User: The target is YxiS, a protein from Bacillota. Its sequence is: MNDKDKIIIDNYQQNEKMMILVFAQWCVNNDLDPLEVYYKAYPHQQQNKVLEEMTEQTVAKEEADFIATETVLQALQLFGNDDLAFTVQEEAENFIKRSHK
The starting design is a 63-residue minibinder: ESSKRFIRIMLRLFIILIILKNQGASRETKESFIDSMYDYIKENFSEEDADKFYEQMKSFISQ

Computed backbone of the complex, before any changes:
């Protein structure tokens, strides 16, 4: 693998981490555990250390910027995480139902 | 807390790029944003942080 290929792969991997951070922070902002939501979408996957790492990088919702659900869905779909995007959509619909009570 | 300030800024900038990409913003618009944020990061954090940001975000807008 040449040096140019290494740079391309590393940049893609760092962008995947940022996508995971968007997802994780959205979960925290909505009082969800990112790990629980992730394993609901992928119940047979082994431990995801990158998700654990990025979850540790989140901040309390009182300190965080607002993240629209649509932004999370678009980020997840850009990286091919359609099952997780579906789960995020379901969780967001549950919030809407609860906020109308 | 201080160590998380950079990550919060990176998250905010990444979200803006996602929005621009989804709105069909031109490559020139996205590159101009990246250039402006490079200067901001360089001044407020480090040139090393700005270089990492620049390479990462250029990769993202080409994706």
């Amino acid at each position: 693998m040449n040096d140019k290929d290494k740079i391309i792969i590393d940049n893609y991997q760092q962008n995947e981490k940022m996508m995971i951070l968007v997802f994780a922070q959205w979960c925290v902002n909505n009082d969800l555990d990112p790990l629980e939501v992730y394993y609901k979408a992928y119940p047979h996957q082994q431990q995801n250390k990158v998700l654990e790492e990025m979850t540790e990088q989140t901040v309390a919702k009182e300190e965080a910027d607002f993240i629209a659900t649509e932004t999370v869905l678009q980020a997840l779909q850009l990286f091919g995480n359609d099952d997780l995007a579906f789960t995020v959509q379901e969780e967001a619909e549950n919030f809407i139902k609860r906020s109308h009570k | 807390e201080s160590s998380k300030r950079f990550i919060r800024i990176m998250l905010r900038l990444f979200i803006i790029l996602i929005i621009l990409k989804n709105q069909g913003a031109s490559r020139e618009t996205k590159e101009s944003f990246i250039d402006s944020m490079y200067d901001y990061i360089k001044e407020n954090f480090s040139e090393e942080d700005a270089d990492k940001f620049y390479e990462q975000m250029k990769s993202f807008i080409s994706q």
What is the site like?

Reply: It is mostly helical. The binder's first helix lies across a greasy patch that includes target M18, L21, V22 and I67, and reaches acidic loop residues such as D65. The binder's third helix meets target N11, Q14, N15 and F79. All structures and binding effects here are computed estimates, with no experimental test behind them.

User: The first trial substitutes binder residue 8. Does the R8A variant bind less well than the starting design?

Reply: No, it is predicted to bind about as well. Binder R8 rests against target V59, while alanine makes no lasting contact, and binder K4 also leaves V59. These contacts seem dispensable. The starting design remains the current lead.

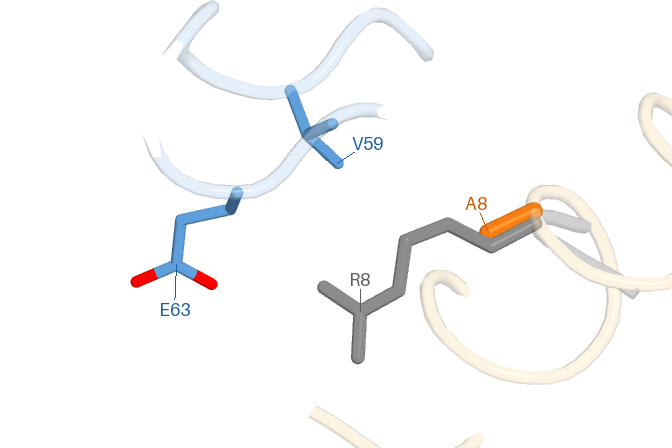
Binder R8A near target V59 and E63, with the old side chain gray, the new one orange and target residues blue. In every panel, a dashed line is a polar contact in that particular model; only those that persist from model to model count as bonds in the text.

User: Does a variant with F14W, I15S, I18L and E55K retain, exceed or fall short of the current lead's binding?

Reply: It falls far short in the prediction, with no reliable docked structure. In the lead, binder F14 touches target M18 and V22, binder I15 touches I67 and T71, and binder I18 touches T71 and A75. Binder E55 only grazes target N11. A larger ring and a polar serine could disrupt this packing, but no single substitution can be blamed.

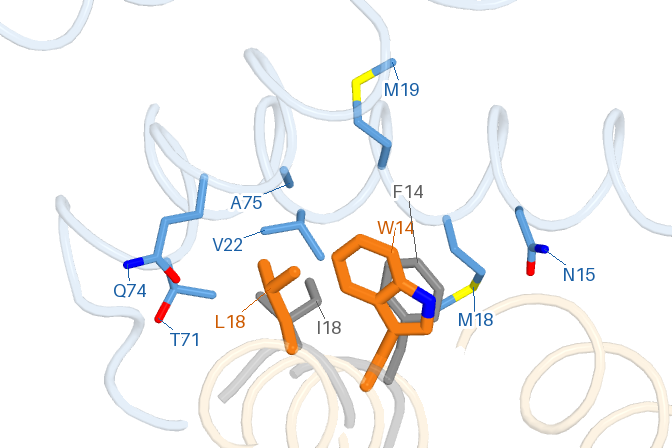
Binder F14W and I18L beside target M18, V22, T71 and A75.

User: Is binding gained or reduced with L11M?

Reply: Gained, according to the model. Methionine keeps the leucine's contacts with target L21, V22 and Q25. Binder I15 now also reaches V22, although binder K4 loses target V59. The flexible, unbranched side chain may let the helix settle more snugly. This becomes the current lead.

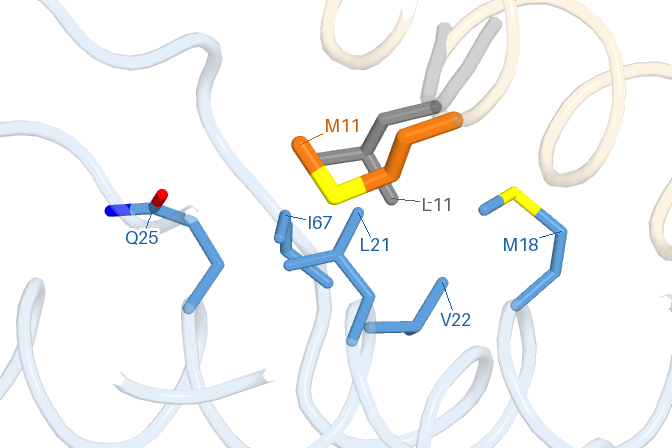
Binder L11M among target L21, V22 and Q25.

User: Is the R8E variant worth pursuing for binding?

Reply: No, predicted binding is far worse, and the binder has no dependable placement. In the current lead, binder R8 touches target V59 and hydrogen bonds to the backbone of target E63. Since alanine is tolerated here, the likely problem is adding a negative charge beside an acidic loop.

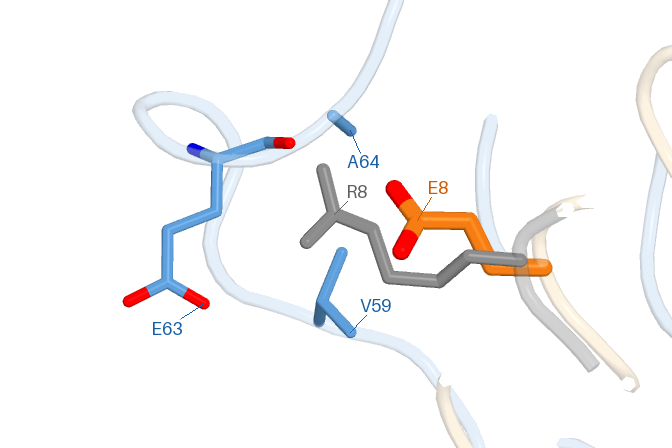
Binder R8E near target V59, E63 and A64.

User: Does F14Q compromise recognition of the target?

Reply: Yes, predicted recognition is severely compromised, leaving no credible complex. The lead's F14 nestles among target N15, M18, M19, V22 and F79. Glutamine probably cannot replace a broad nonpolar ring in this mostly greasy pocket.

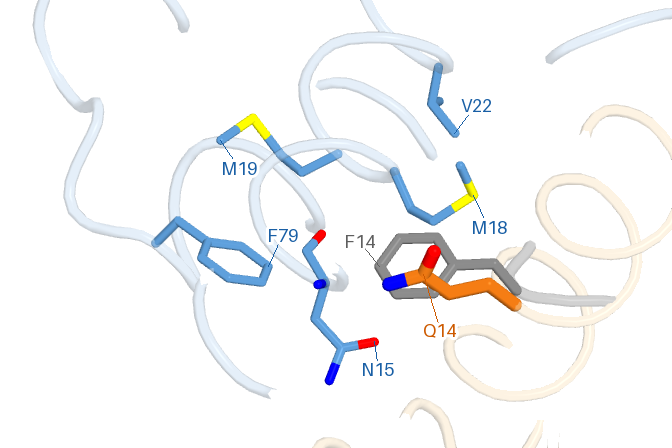
Binder F14Q, overlaid on the lead's pose, among target N15, M18, M19, V22 and F79.

User: If M10I went into the binder, would the complex be more or less stable?

Reply: Less stable, as modelled. Binder M10 only brushes target M18, and isoleucine sits more firmly against it, but binder F14 loses target N15 and M19. The branched side chain may gain its contact by unsettling a more valuable neighbor, so M10 stays.

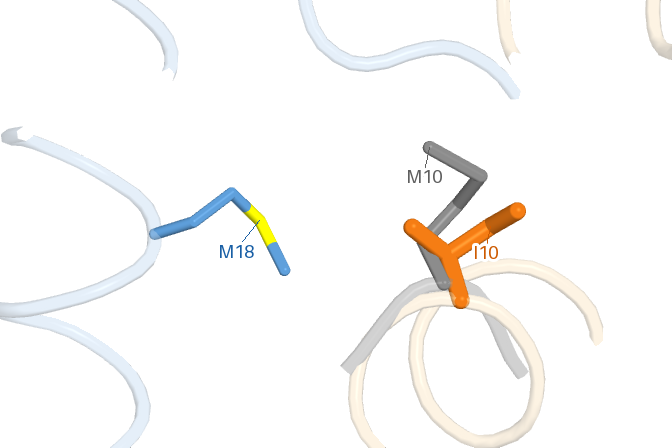
Binder M10I next to target M18.

User: Does a variant with M11D, F14V, I15L and Q56N bind less well than the current lead?

Reply: Yes, far less well in the prediction, with no convincing binding mode. The lead's M11, F14 and I15 surround target V22, while its Q56 hydrogen bonds to target N15 and the backbone of Q14. Burying a charge, shrinking the ring or shortening the amide's reach could each hurt, but their effects cannot be separated.

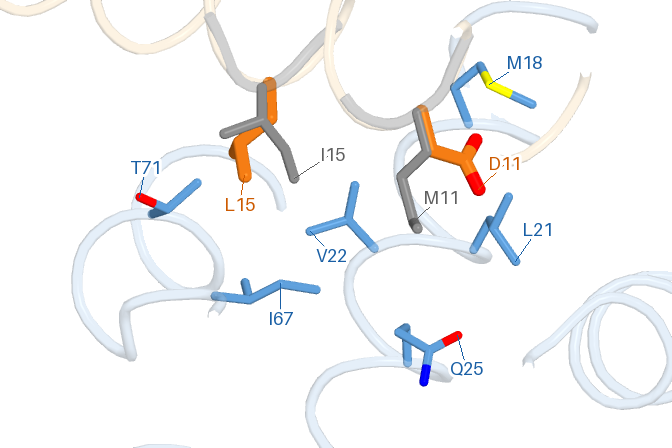
Binder M11D and I15L, overlaid on the lead's pose, near target L21, V22, I67 and T71.

User: Does R8H retain, exceed or fall short of the current lead's binding?

Reply: It is predicted to exceed it by a wide margin. Histidine keeps the arginine's contact with target V59, adds Q25, and hydrogen bonds to the backbone of Q57 instead of E63. Binder I7 gains target M18 and L21, and binder M11 gains I67. The compact ring seems to seat the helix more closely, offering packing and a hydrogen bond that alanine cannot, without glutamate's charge. This is now the current lead.

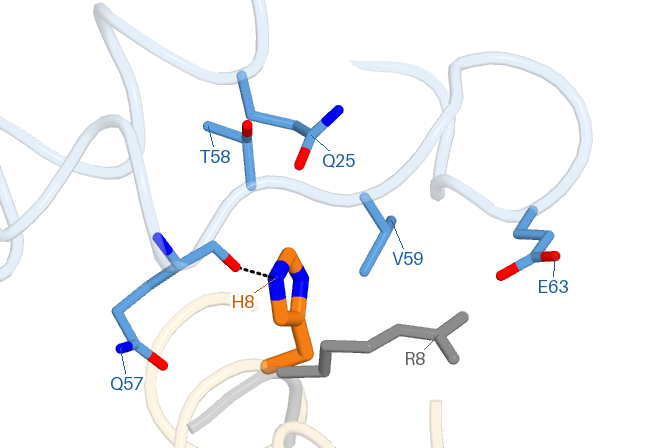
Binder R8H beside target Q25, Q57, V59 and E63.

User: Is binding gained or reduced with K4S, M11T, F14L and F60L together?

Reply: Sharply reduced in the model, which gives no trustworthy arrangement. The lead's K4 hydrogen bonds to the backbone of target E56 and T58, its M11 and F14 cover the greasy patch, and its F60 touches target N15, L78 and F79. Every replacement is smaller and could leave a gap, but individual contributions are unresolved.

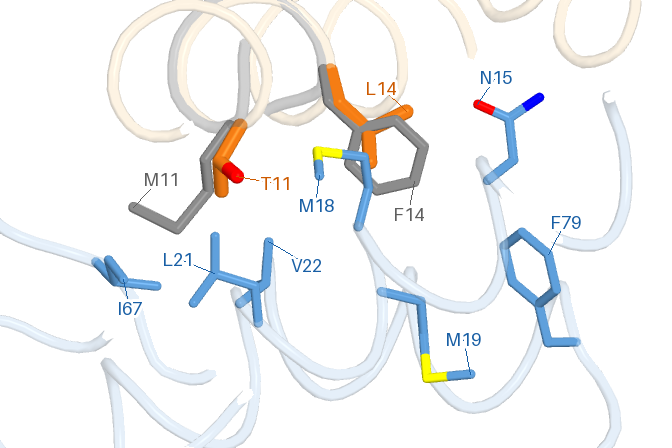
Binder M11T and F14L, overlaid on the lead's pose, near target M18, L21, V22 and F79.

User: Is a variant with I9V, S59V, F60L and S62H worth pursuing for binding?

Reply: Yes, it is expected to bind better. Binder V59 keeps the serine's contact with target N11 and adds Y12. Binder L60 holds target N15 and F79 but gives up L78, which binder Q63 now touches and hydrogen bonds to through L78's backbone. Binder Q56 gains a backbone hydrogen bond to target N11. Binder positions 9 and 62 have no persistent target contact before or after. A better fit of the third helix is plausible, though no substitution earns the credit alone. All four enter the current lead.

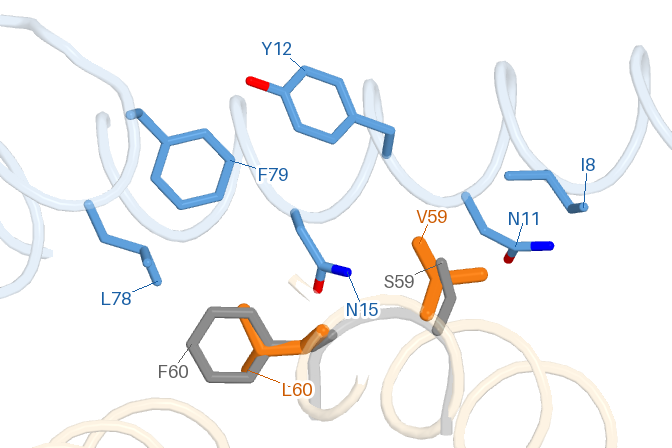
Binder F60L and S59V near target N11, Y12, N15, L78 and F79.

User: Does L60Y compromise recognition of the target?

Reply: Yes, badly, by the prediction. Tyrosine keeps the leucine's contact with target N15 but loses F79. Binder V59 and Q63 both lose target Y12, and binder Q56 loses its bond to N11. Earlier leads accommodate phenylalanine here, so the hydroxyl's added length and polarity may be what disturbs the helix.

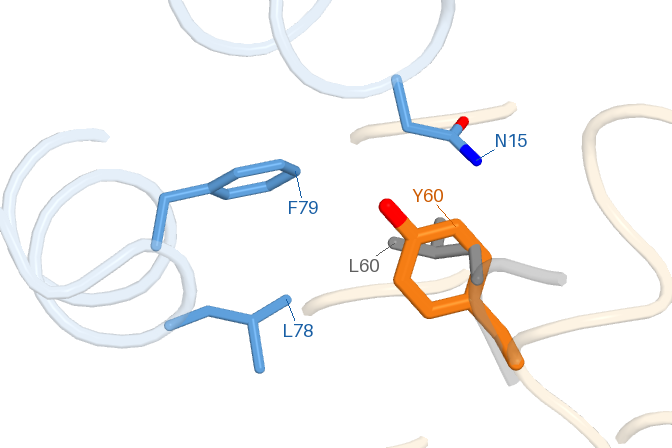
Binder L60Y beside target N15, L78 and F79.

User: With E55D in the binder, would the complex be more or less stable?

Reply: About equally stable, as computed. Either acid only skims target N11, so shortening this peripheral side chain seems to matter little. The current lead keeps E55.

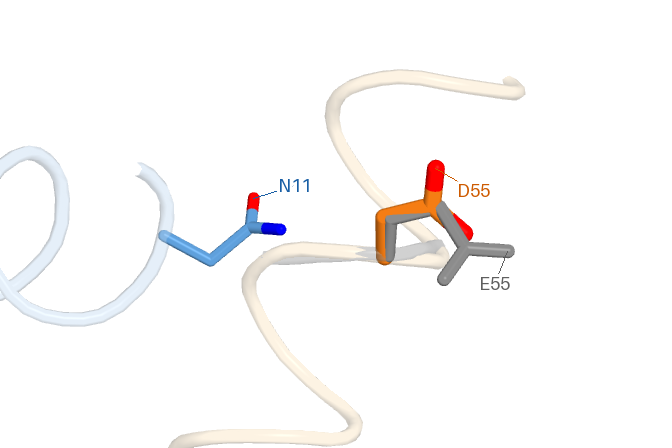
Binder E55D near target N11.

User: Does the Q63L variant bind less well than the current lead?

Reply: No, its predicted binding is about the same. Like the glutamine, leucine lies against target Y12, L78 and F79, but it lacks the hydrogen bond to L78's backbone. Either that bond is minor or greasier packing compensates. Binder Q63 stays.

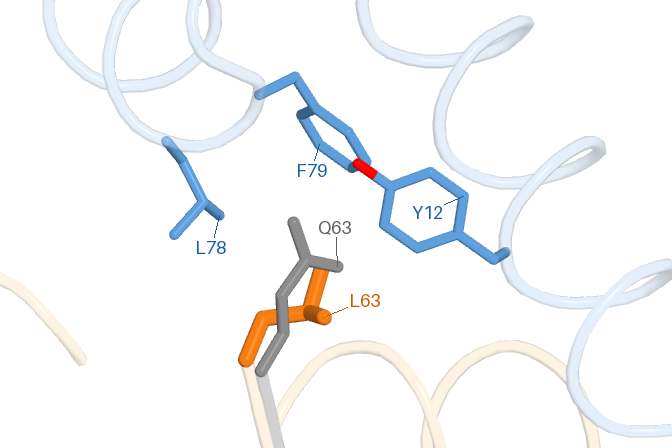
Binder Q63L among target Y12, L78 and F79.

User: How does a variant with R12I, I15L, I18S and L60E compare with the current lead?

Reply: It falls well short, with no reliable complex predicted. Binder R12 loses the charge needed for its salt bridge to target D65, and binder L60, which lies against target F79, becomes an acid. Binder I15, on target V22, I67 and T71, changes shape, while binder I18, on Q74, turns small and polar. Any of these might contribute.

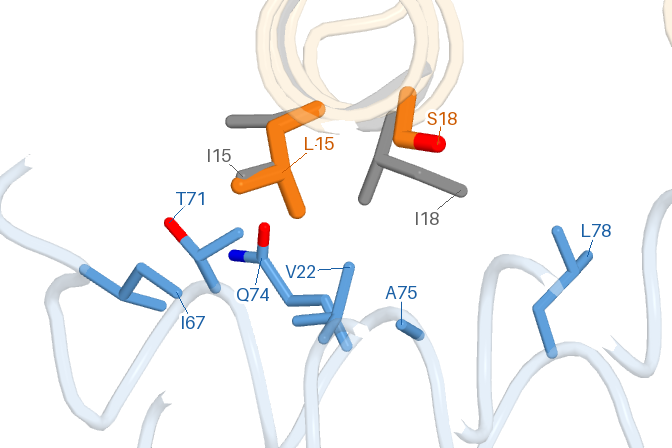
Binder I15L and I18S, overlaid on the lead's pose, near target V22, I67, T71 and Q74.

User: Is binding gained or reduced with I18V?

Reply: Neither; the estimate is essentially unchanged. Valine preserves the isoleucine's contact with target Q74, although binder N22 loses its hydrogen bond to that residue. This edge seems to tolerate a slightly smaller nonpolar group. The current lead keeps I18.

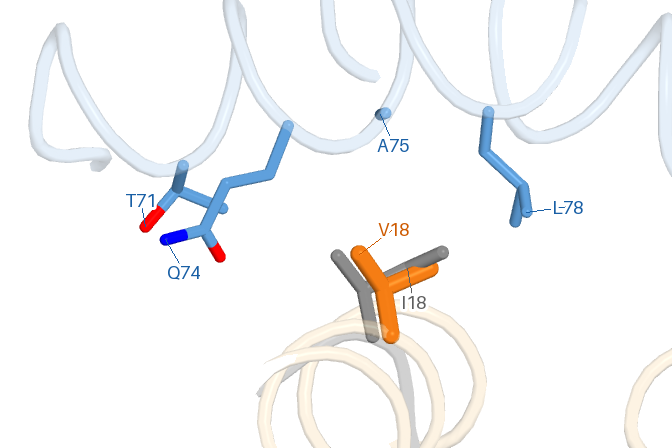
Binder I18V near target T71, Q74, A75 and L78.

User: Is a variant with K4L, I15Y, I18H and Q56H worth pursuing for binding?

Reply: No, it is predicted to bind far worse, and its placement is uncertain. Leucine cannot make binder K4's side-chain hydrogen bonds to the target loop. Rings at binder positions 15 and 18 may crowd target T71 and Q74, and histidine may not reproduce binder Q56's bonds to target Q14 and N15. The cause cannot be narrowed further.

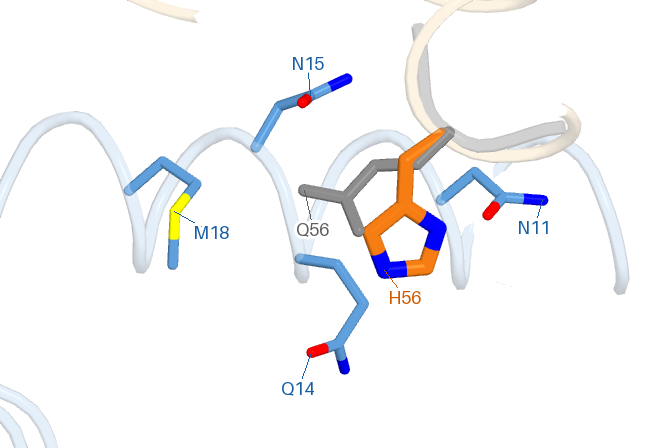
Binder Q56H, overlaid on the lead's pose, near target N11, Q14, N15 and M18.

User: Which design is best overall?

Reply: The one carrying R8H, I9V, L11M, S59V, F60L and S62H. It is predicted to bind far better than the start, with a confidently modelled interface. Its sequence is: ESSKRFIHVMMRLFIILIILKNQGASRETKESFIDSMYDYIKENFSEEDADKFYEQMKVLIHQ

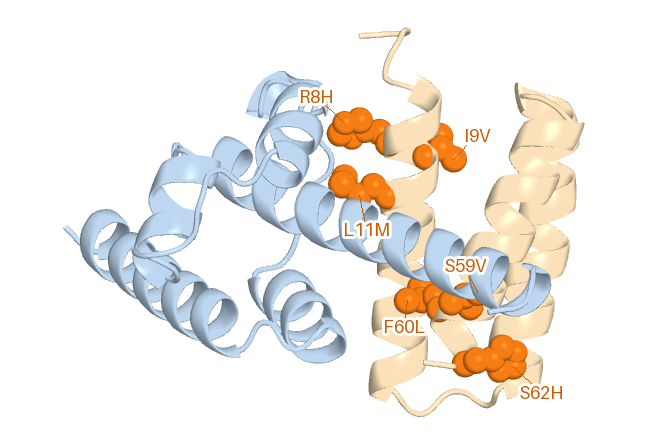
The whole final complex, with the target pale blue, the binder pale orange and side chains that differ from the start as orange spheres.

User: What does this target want from a binder?

Reply: The predictions favor a nonpolar face on the first helix, with phenylalanine at binder position 14 in the pocket around target M18, V22 and F79, and methionine at 11 beside it. At position 8, they favor histidine, which packs and hydrogen bonds against the target loop. On the third helix, they favor nonpolar residues at 59 and 60, though valine and leucine win only as part of a group.

Binder K4, I7, R12, I15 and Q56 supply further packing and polar anchors, but none is varied alone. Binder positions 18, 55 and 63 tolerate the modest changes tried. The models argue against an acid at 8, isoleucine at 10, a polar replacement for the ring at 14, tyrosine at 60, and replacing several central packing residues at once.